Reshaping a nanobody against ribosome-binding factor A

The site on bacterial ribosome-binding factor A poses a mixed chemical problem: a binder must cover greasy leucines and isoleucines, pair with backbone groups along a helix and a strand, and accommodate an acidic loop. The binder here is a nanobody, and its complexes with the target and all binding outcomes come from computation, not experiment.

Target sequence: MDNKNRPFKRKDRVSELIWHELGTLILREVEFENAIVTITKVELSDKLDFVKIFVSILPESQEEEALRVLNTRRPYLQSMLLRKINIRPMPTLDFRIDRGTLNAAGVERALLEK

Starting nanobody: EVQLVESGGGLVQPGGSLRLSCVGSGRTLNGFQPGWYRQAPGQEPEFLARINRNGKIKYADSVKGRFTISRDLAKSTVYLQMDYLKPEDTAVYYCNAQRSSSAPVAWGQGTQVTVSS

This is the structural model for those sequences.
Amino acid sequence: MDNKNRPFKRKDRVSELIWHELGTLILREVEFENAIVTITKVELSDKLDFVKIFVSILPESQEEEALRVLNTRRPYLQSMLLRKINIRPMPTLDFRIDRGTLNAAGVERALLEK
Amino acid sequence: EVQLVESGGGLVQPGGSLRLSCVGSGRTLNGFQPGWYRQAPGQEPEFLARINRNGKIKYADSVKGRFTISRDLAKSTVYLQMDYLKPEDTAVYYCNAQRSSSAPVAWGQGTQVTVSS
């Protein structure tokens, strides 16, 4: 059984590429109405067919709308990401809210404590 | 990494004006998406304004027509001109800047604005 050594190295490289390039694409190509969106975690599946993109959204009341916008733009983001990374097949993007992590900027926590 | 410092807050009468400044240091704000938020006690942060990466400006409906965001990249500074201030504008005002959705958002420390007679 050799499943961890070989796919592990490629999986890590692909995850890092997706994380970096998607972060640039989202800020450049997606307009959120009243929210700030930050990628907090990227989890690529073992078969490289799906990638979970965890996002933190400020303020919390904008989470549903921001996620809707991301899902609406998913085919476009997927296409642009393929052009930049050129990984075949390109993992399907799966956007998820990251509520287990403190807000990425920490602003909401700091503001509430005042 | 960029560090942000707000200034220009204070006490003002209803109907008055204030101009907030947000100075970036450590690196230029070129390539960043700057914005302004505010928070009143017991409330979540409220978006006010930002300059998108393509140069388009977005305002929250609650301040459109009264507030104006601008920037001076040579001075690494972002401004918020606030006119026709109302008591409900009382809050701590924060600037921010984001270069990438994969990077931490830079935030200033906040500056208090109080609108009261």

Numbering runs sequentially along each chain, without an antibody scheme. Mutations are always in the binder, and each variant is built on and compared with the baseline, the best design so far.

1. Q: Does Arg50Ser with Ser100Arg improve predicted affinity over the baseline?

A: No, predicted affinity is far poorer. In CDR2, Arg50 hydrogen-bonds to the backbone of target Phe32 and Glu33, a reach serine lacks. In CDR3, arginine replaces a serine that only grazes the target. No reliable complex emerges, so neither mutation can be singled out.

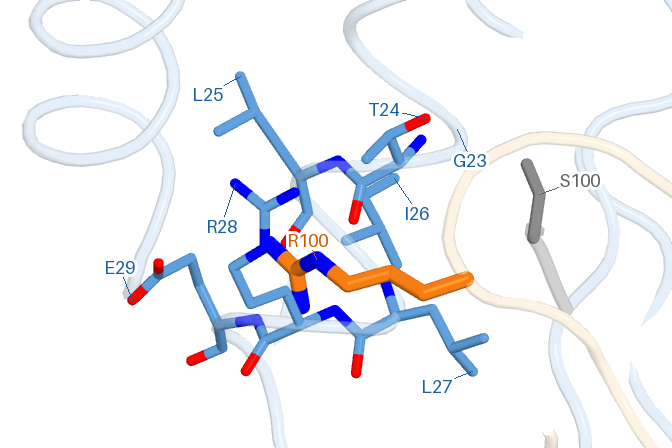
Ser100Arg, overlaid on the baseline pose near target Gly23, Thr24 and Leu27, with the old side chain gray, the new one orange and target residues blue. The close-ups each come from a single predicted structure, whose polar contacts are dashed; the text follows the consensus of the predictions, so the two can differ.

2. Q: Before ordering Arg50His with Ser102Phe, should you expect better or worse binding?

A: Much worse, by prediction. Histidine shortens the side chain at 50, while phenylalanine removes the hydroxyl from CDR3's Ser102, which hydrogen-bonds to the backbone of target Trp19 and Gly23. Either could matter, but the pose is too uncertain to tell.

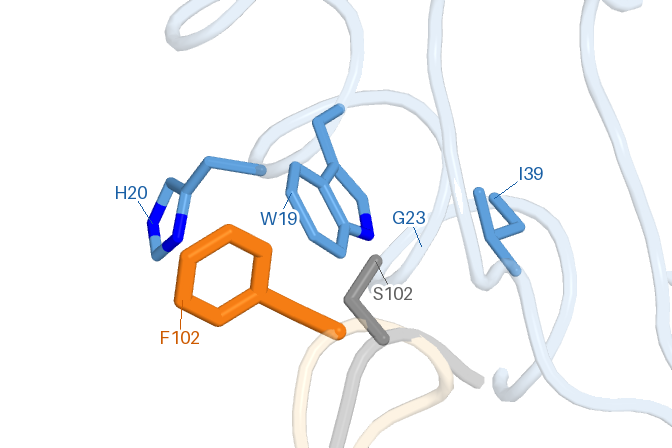
Ser102Phe beside target Trp19, His20 and Gly23.

3. Q: Is Asn52Lys with Asn54Asp and Ser102Tyr predicted to be affinity-enhancing, affinity-reducing or neutral?

A: Strongly affinity-reducing. In CDR2, Asn52 hydrogen-bonds to target Glu31 and Asn54 brushes it. Aspartate might repel that glutamate, and tyrosine might crowd the helix, though no dependable pose supports either inference.

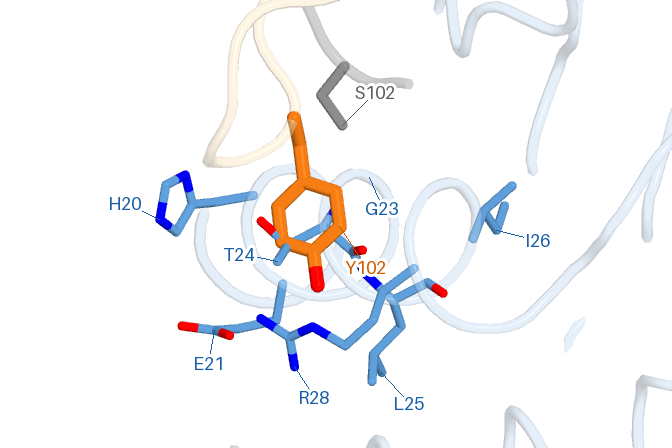
Ser102Tyr, overlaid on the baseline pose near target His20, Gly23 and Thr24.

4. Q: Does combining Arg50Ser, Ser101Ile and Ser102Thr raise predicted affinity?

A: No, it falls steeply. In CDR3, Ser101 pairs backbone to backbone with target Gly23 and Ile39. Isoleucine packs more widely but keeps only the Ile39 pairing, Thr102 gives up serine's hydrogen bonds, and Ser50 makes no lasting contact. The added packing apparently cannot repay the lost bonds.

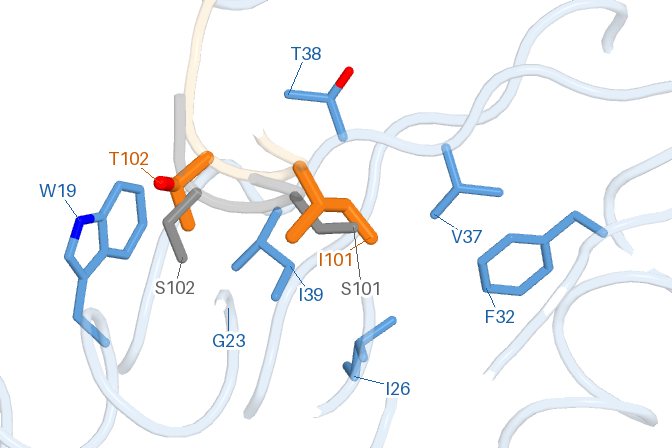
Ser101Ile and Ser102Thr among target Trp19, Gly23, Ile26 and Ile39.

5. Q: Would an order for Arg99Tyr with Ser101Phe and Ser102Gln be expected to bring better or worse binding?

A: Predicted binding drops sharply. Arg99 in CDR3 hardly reaches target Leu27, whereas both serines lie against the target helix. Enlarging them may keep the loop from seating, although the model settles on no clear pose.

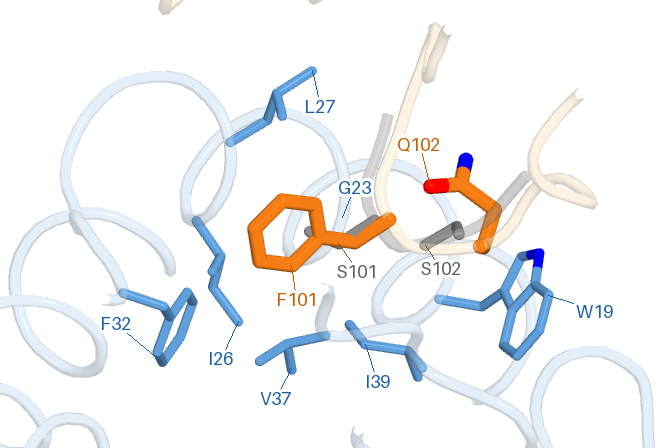
Ser101Phe and Ser102Gln near target Trp19, Gly23 and Ile26.

6. Q: How do predictions classify Arg50Leu with Asn52Thr and Ser101Asp: enhancing, reducing or neutral?

A: Strongly affinity-reducing. Leucine cannot supply Arg50's hydrogen bonds, threonine alters the partner of target Glu31, and aspartate brings charge to a position packed against target Ile26. Without a trustworthy pose, these remain possible causes.

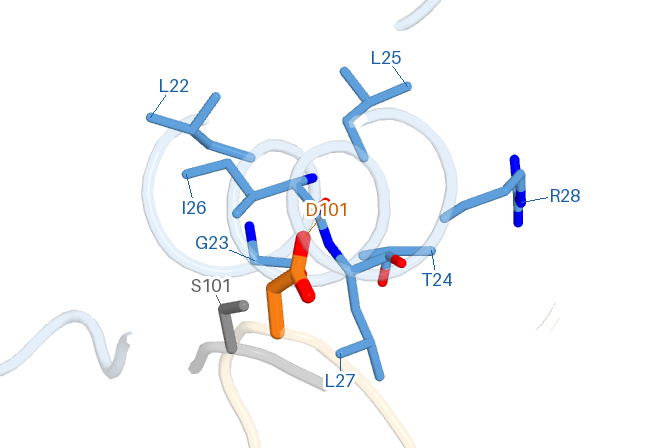
Ser101Asp, overlaid on the baseline pose near target Gly23, Ile26 and Leu27.

7. Q: Does Gln98Arg with Ser100Gln give better predicted affinity?

A: No, far poorer. In CDR3, Gln98 rests on target Leu27 and hydrogen-bonds to the target's Val37 backbone. A longer, charged arginine may fit badly there, but position 100 also grows, and the complex is unresolved.

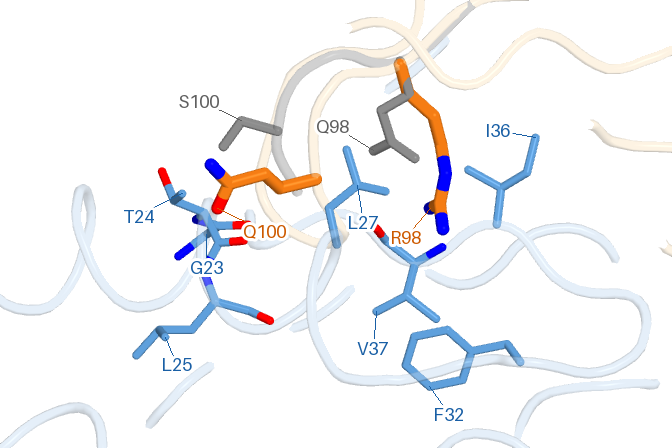
Gln98Arg and Ser100Gln, overlaid on the baseline pose near target Thr24, Leu27 and Val37.

8. Q: You are considering Ser101Ala alone. Is binding expected to be better or worse?

A: Better; predicted binding improves, and this variant becomes the baseline. Alanine loses the hydrogen bond to the target's Val37 backbone but keeps the backbone pairing with target Gly23 and Ile39 and the packing on Gly23 and Ile26. A methyl group plausibly suits this snug, nonpolar spot.

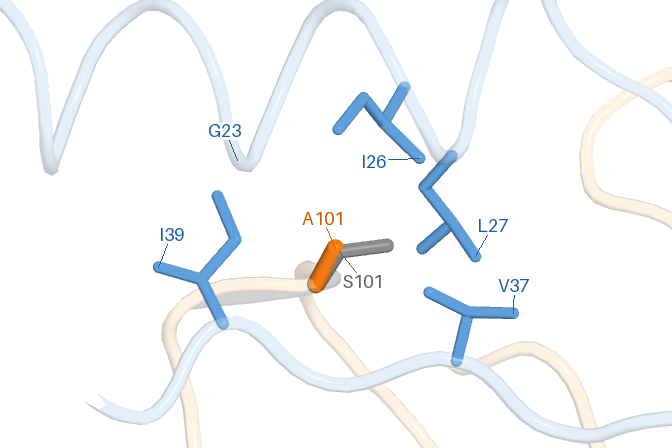
Ser101Ala among target Gly23, Ile26, Val37 and Ile39.

9. Q: Is Ala101Trp predicted to enhance affinity, reduce it or leave it unchanged?

A: To reduce it greatly. Tryptophan keeps the backbone pairing and reaches as far as target Phe32 and Leu70, while the binder's Gln98 loses its packing on target Leu27. The ring probably demands more room than the site comfortably offers.

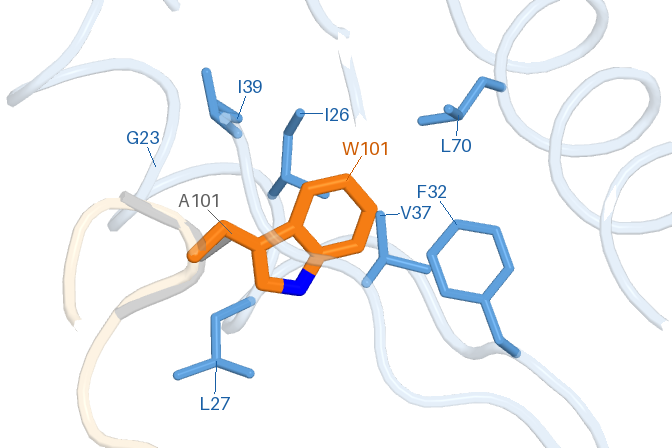
Ala101Trp among target Ile26, Leu27, Phe32 and Leu70.

10. Q: Does Ser100His with Ser102Ala beat the baseline's predicted affinity?

A: No, it is far poorer. His100 trades a hydrogen bond to the target's Gly23 backbone for bonds and packing around target His20 and Thr24. Ala102 still touches target Trp19 but loses serine's hydrogen bonds. These exchanges do not clearly explain so large a drop.

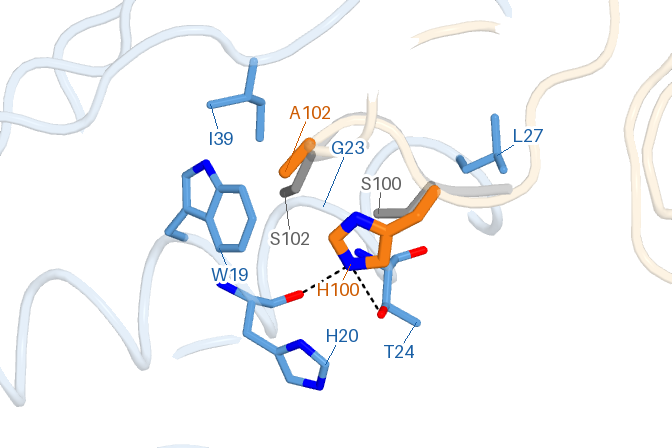
Ser100His and Ser102Ala near target Trp19, His20 and Thr24.

11. Q: If you order Gln33Arg with Arg53Tyr, should you expect better or worse binding?

A: Better, by prediction, and both mutations enter the baseline. Position 33 in CDR1 packs on target Leu27 before and after. In CDR2, Arg53 lies close to the like-charged target Arg28, whereas tyrosine packs against it. Relieved repulsion may help, though neither mutation is tested alone. The binder's Tyr37 and Gln98 also gain hydrogen bonds.

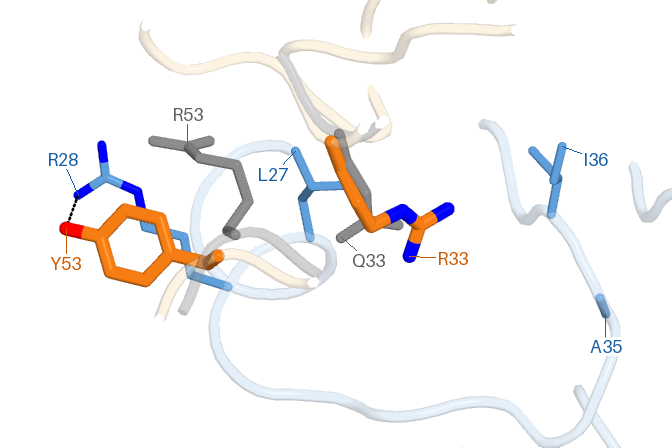
Arg53Tyr and Gln33Arg near target Leu27 and Arg28.

12. Q: Classify the predicted effect on affinity of Lys58Arg with Gln98Ile and Ala101Ser.

A: Neutral, so the baseline stands. Arg58 in CDR2 keeps lysine's salt bridge to target Glu33. Ile98 swaps hydrogen bonds to target Val37 and Thr38 for packing on target Ile36, while Ser101 bonds to the target's Leu27 and Val37 backbone. Gains and losses may cancel.

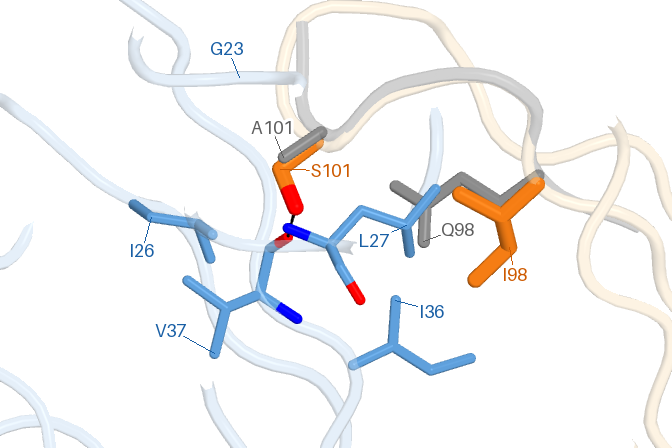
Ala101Ser and Gln98Ile near target Leu27, Ile36 and Val37, with the old binder overlaid on the new pose.

13. Q: Does Lys58Arg with Ser102Ala and Ala103Tyr improve predicted affinity?

A: No, it is about equal. Arg58 moves the salt bridge from target Glu33 to Glu31, and Ala102 hydrogen-bonds to target Trp19 through its own backbone. In CDR3, position 103 goes from skimming target Thr38 to packing on target His20, with no net benefit for the combination.

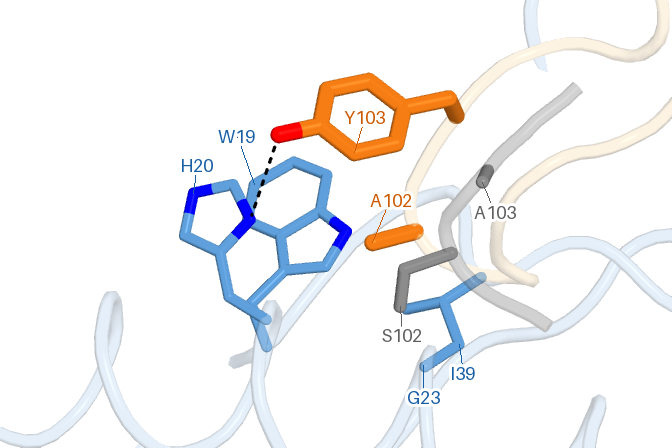
Ser102Ala and Ala103Tyr near target Trp19 and His20.

14. Q: Would ordering Lys58Arg alone be expected to yield a better or worse binder?

A: Neither; predicted binding is about the same. Arginine replaces the salt bridge with hydrogen bonds to the target's Glu33 backbone and Asn34. This polar loop seems to accommodate either long, positive side chain.

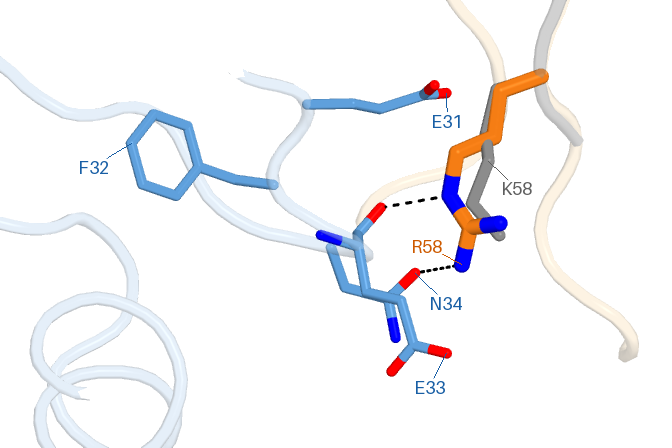
Lys58Arg beside target Glu33 and Asn34, with the old binder overlaid on the new pose.

15. Q: Is Lys58Arg with Ser102Ala predicted to be enhancing, reducing or neutral?

A: Neutral. Arg58 again trades the salt bridge for a bond to the target's Glu33 backbone, and Ala102 retains packing and a hydrogen bond with target Trp19. Both appear to be even exchanges.

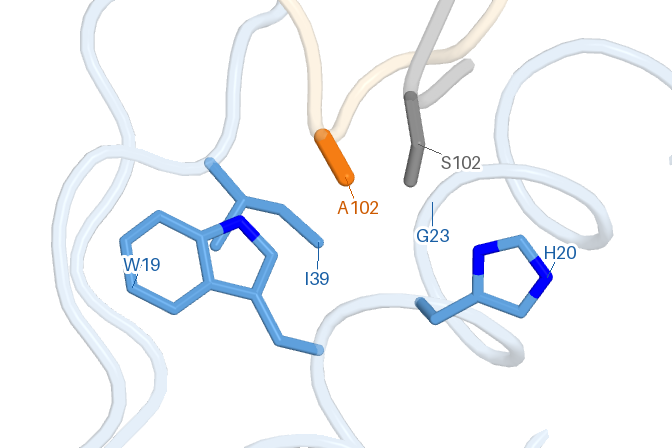
Ser102Ala beside target Trp19, His20 and Gly23.

16. Q: Does Ser102Ala alone give better predicted affinity?

A: No, about equal. Alanine packs on target Trp19 without serine's hydrogen bond, so the hydroxyl looks dispensable. That casts suspicion on Ser100His in variant 10, although the baseline differs there.

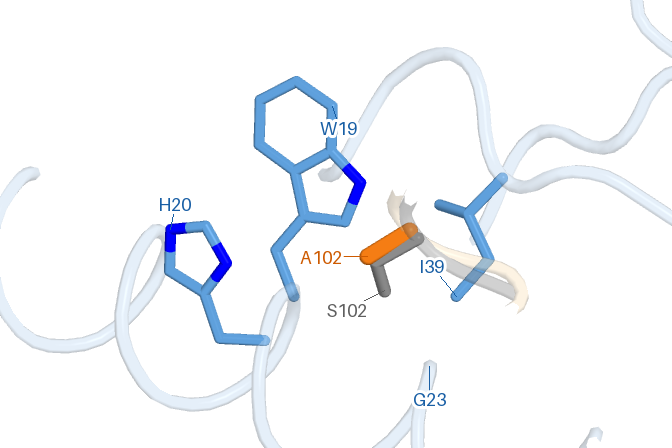
Ser102Ala near target Trp19 and Ile39, with the old binder overlaid on the new pose.

17. Q: You could order Phe32Tyr with Ala101Val and Ser102Ala. Is better or worse binding expected?

A: Worse; predicted binding drops. Position 32 in CDR1 has no stable target contact either way, and Ser102Ala is neutral alone, making valine the likeliest cause. Its branched side chain spreads onto target Leu27, Val37, Thr38 and Ile39, while the binder's Gln98 loses its bond to Thr38.

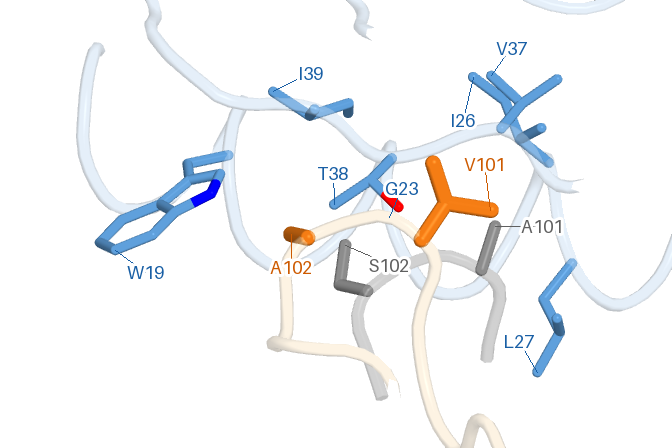
Ala101Val and Ser102Ala among target Trp19, Ile26, Val37 and Thr38.

18. Q: How do predictions classify Tyr53Leu with Ala103Tyr and Val105Pro?

A: Affinity-enhancing, and all three join the baseline. Position 53 shifts from target Arg28 to Leu27, a natural partner for leucine, while Tyr103 makes only glancing contact. In CDR3, Pro105 keeps valine's packing on target Ile36, and neighbouring Pro104 now meets target Thr38. Proline may stiffen the loop, but no mutation can be credited separately.

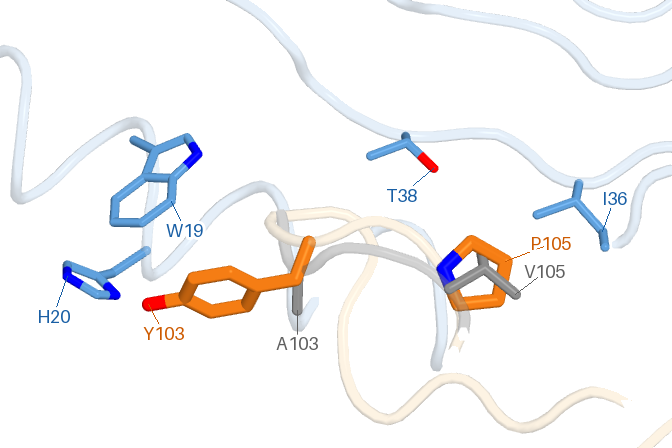
Val105Pro and Ala103Tyr near target His20, Ile36 and Thr38, with the old binder overlaid on the new pose.

19. Q: Does Arg33Ile with Ala101Val raise predicted affinity?

A: No, it is poorer. Ile33 packs on target Leu27 as arginine does, and Val101 again broadens its contacts. The binder's Arg50 loses a salt bridge to target Glu31, and its Tyr37 a bond to the target's Asn34 backbone. Crowding at 101 would fit, but valine is not isolated.

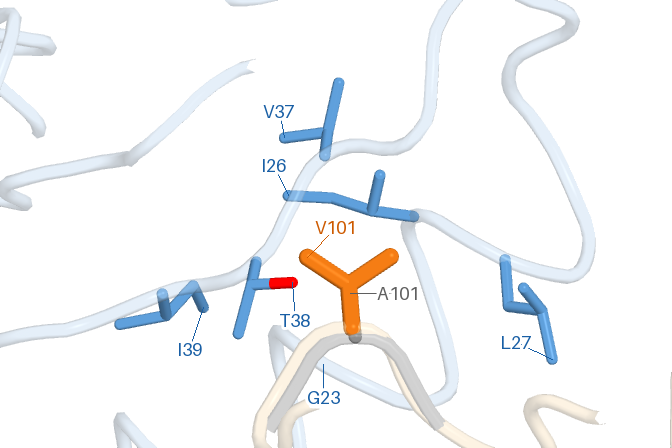
Ala101Val among target Gly23, Ile26, Leu27 and Val37.

The best design is variant 18, which carries Gln33Arg, Arg53Leu, Ser101Ala, Ala103Tyr and Val105Pro. It has a confidently modelled interface and is predicted to bind far better than the starting nanobody.

Final sequence: EVQLVESGGGLVQPGGSLRLSCVGSGRTLNGFRPGWYRQAPGQEPEFLARINLNGKIKYADSVKGRFTISRDLAKSTVYLQMDYLKPEDTAVYYCNAQRSASYPPAWGQGTQVTVSS

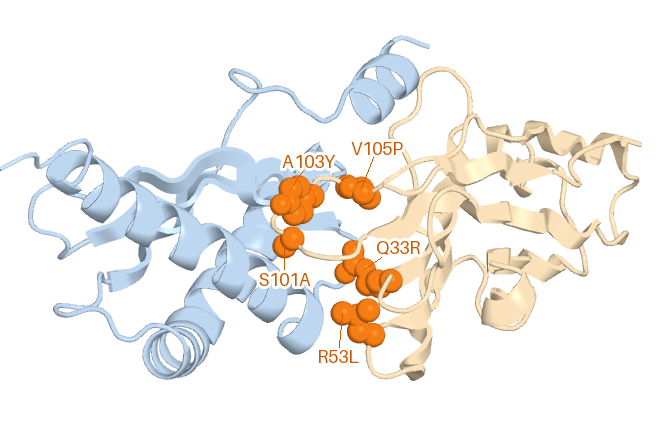
The final complex, with the target pale blue, the binder pale orange and side chains that differ from the start as orange spheres.

Against this target, the predictions favor a CDR3 whose backbone lies close to target Gly23 and Ile39. Binder position 101 does best with alanine, and every variant with something larger than serine there fares worse. Position 102 accepts serine or alanine beside target Trp19, and Gln98 and the prolines at 104 and 105 cover the target strand from Ile36 to Thr38.

At the target's acidic loop, the predictions favor keeping Arg50, with lysine or arginine at 58. Near target Leu27 and Arg28, they favor an uncharged, hydrophobic residue at 53, with Arg33 also resting on Leu27. The binder's framework completes the interface: Tyr37 and Trp107 pack on target Ile36, and Gln39, Pro45 and Tyr94 on target Leu111.

The clearest thing to avoid is bulk at 101, even when it adds contacts. Replacing Arg50 or enlarging 100 or 102 also looks risky, though that evidence comes only from combined mutations.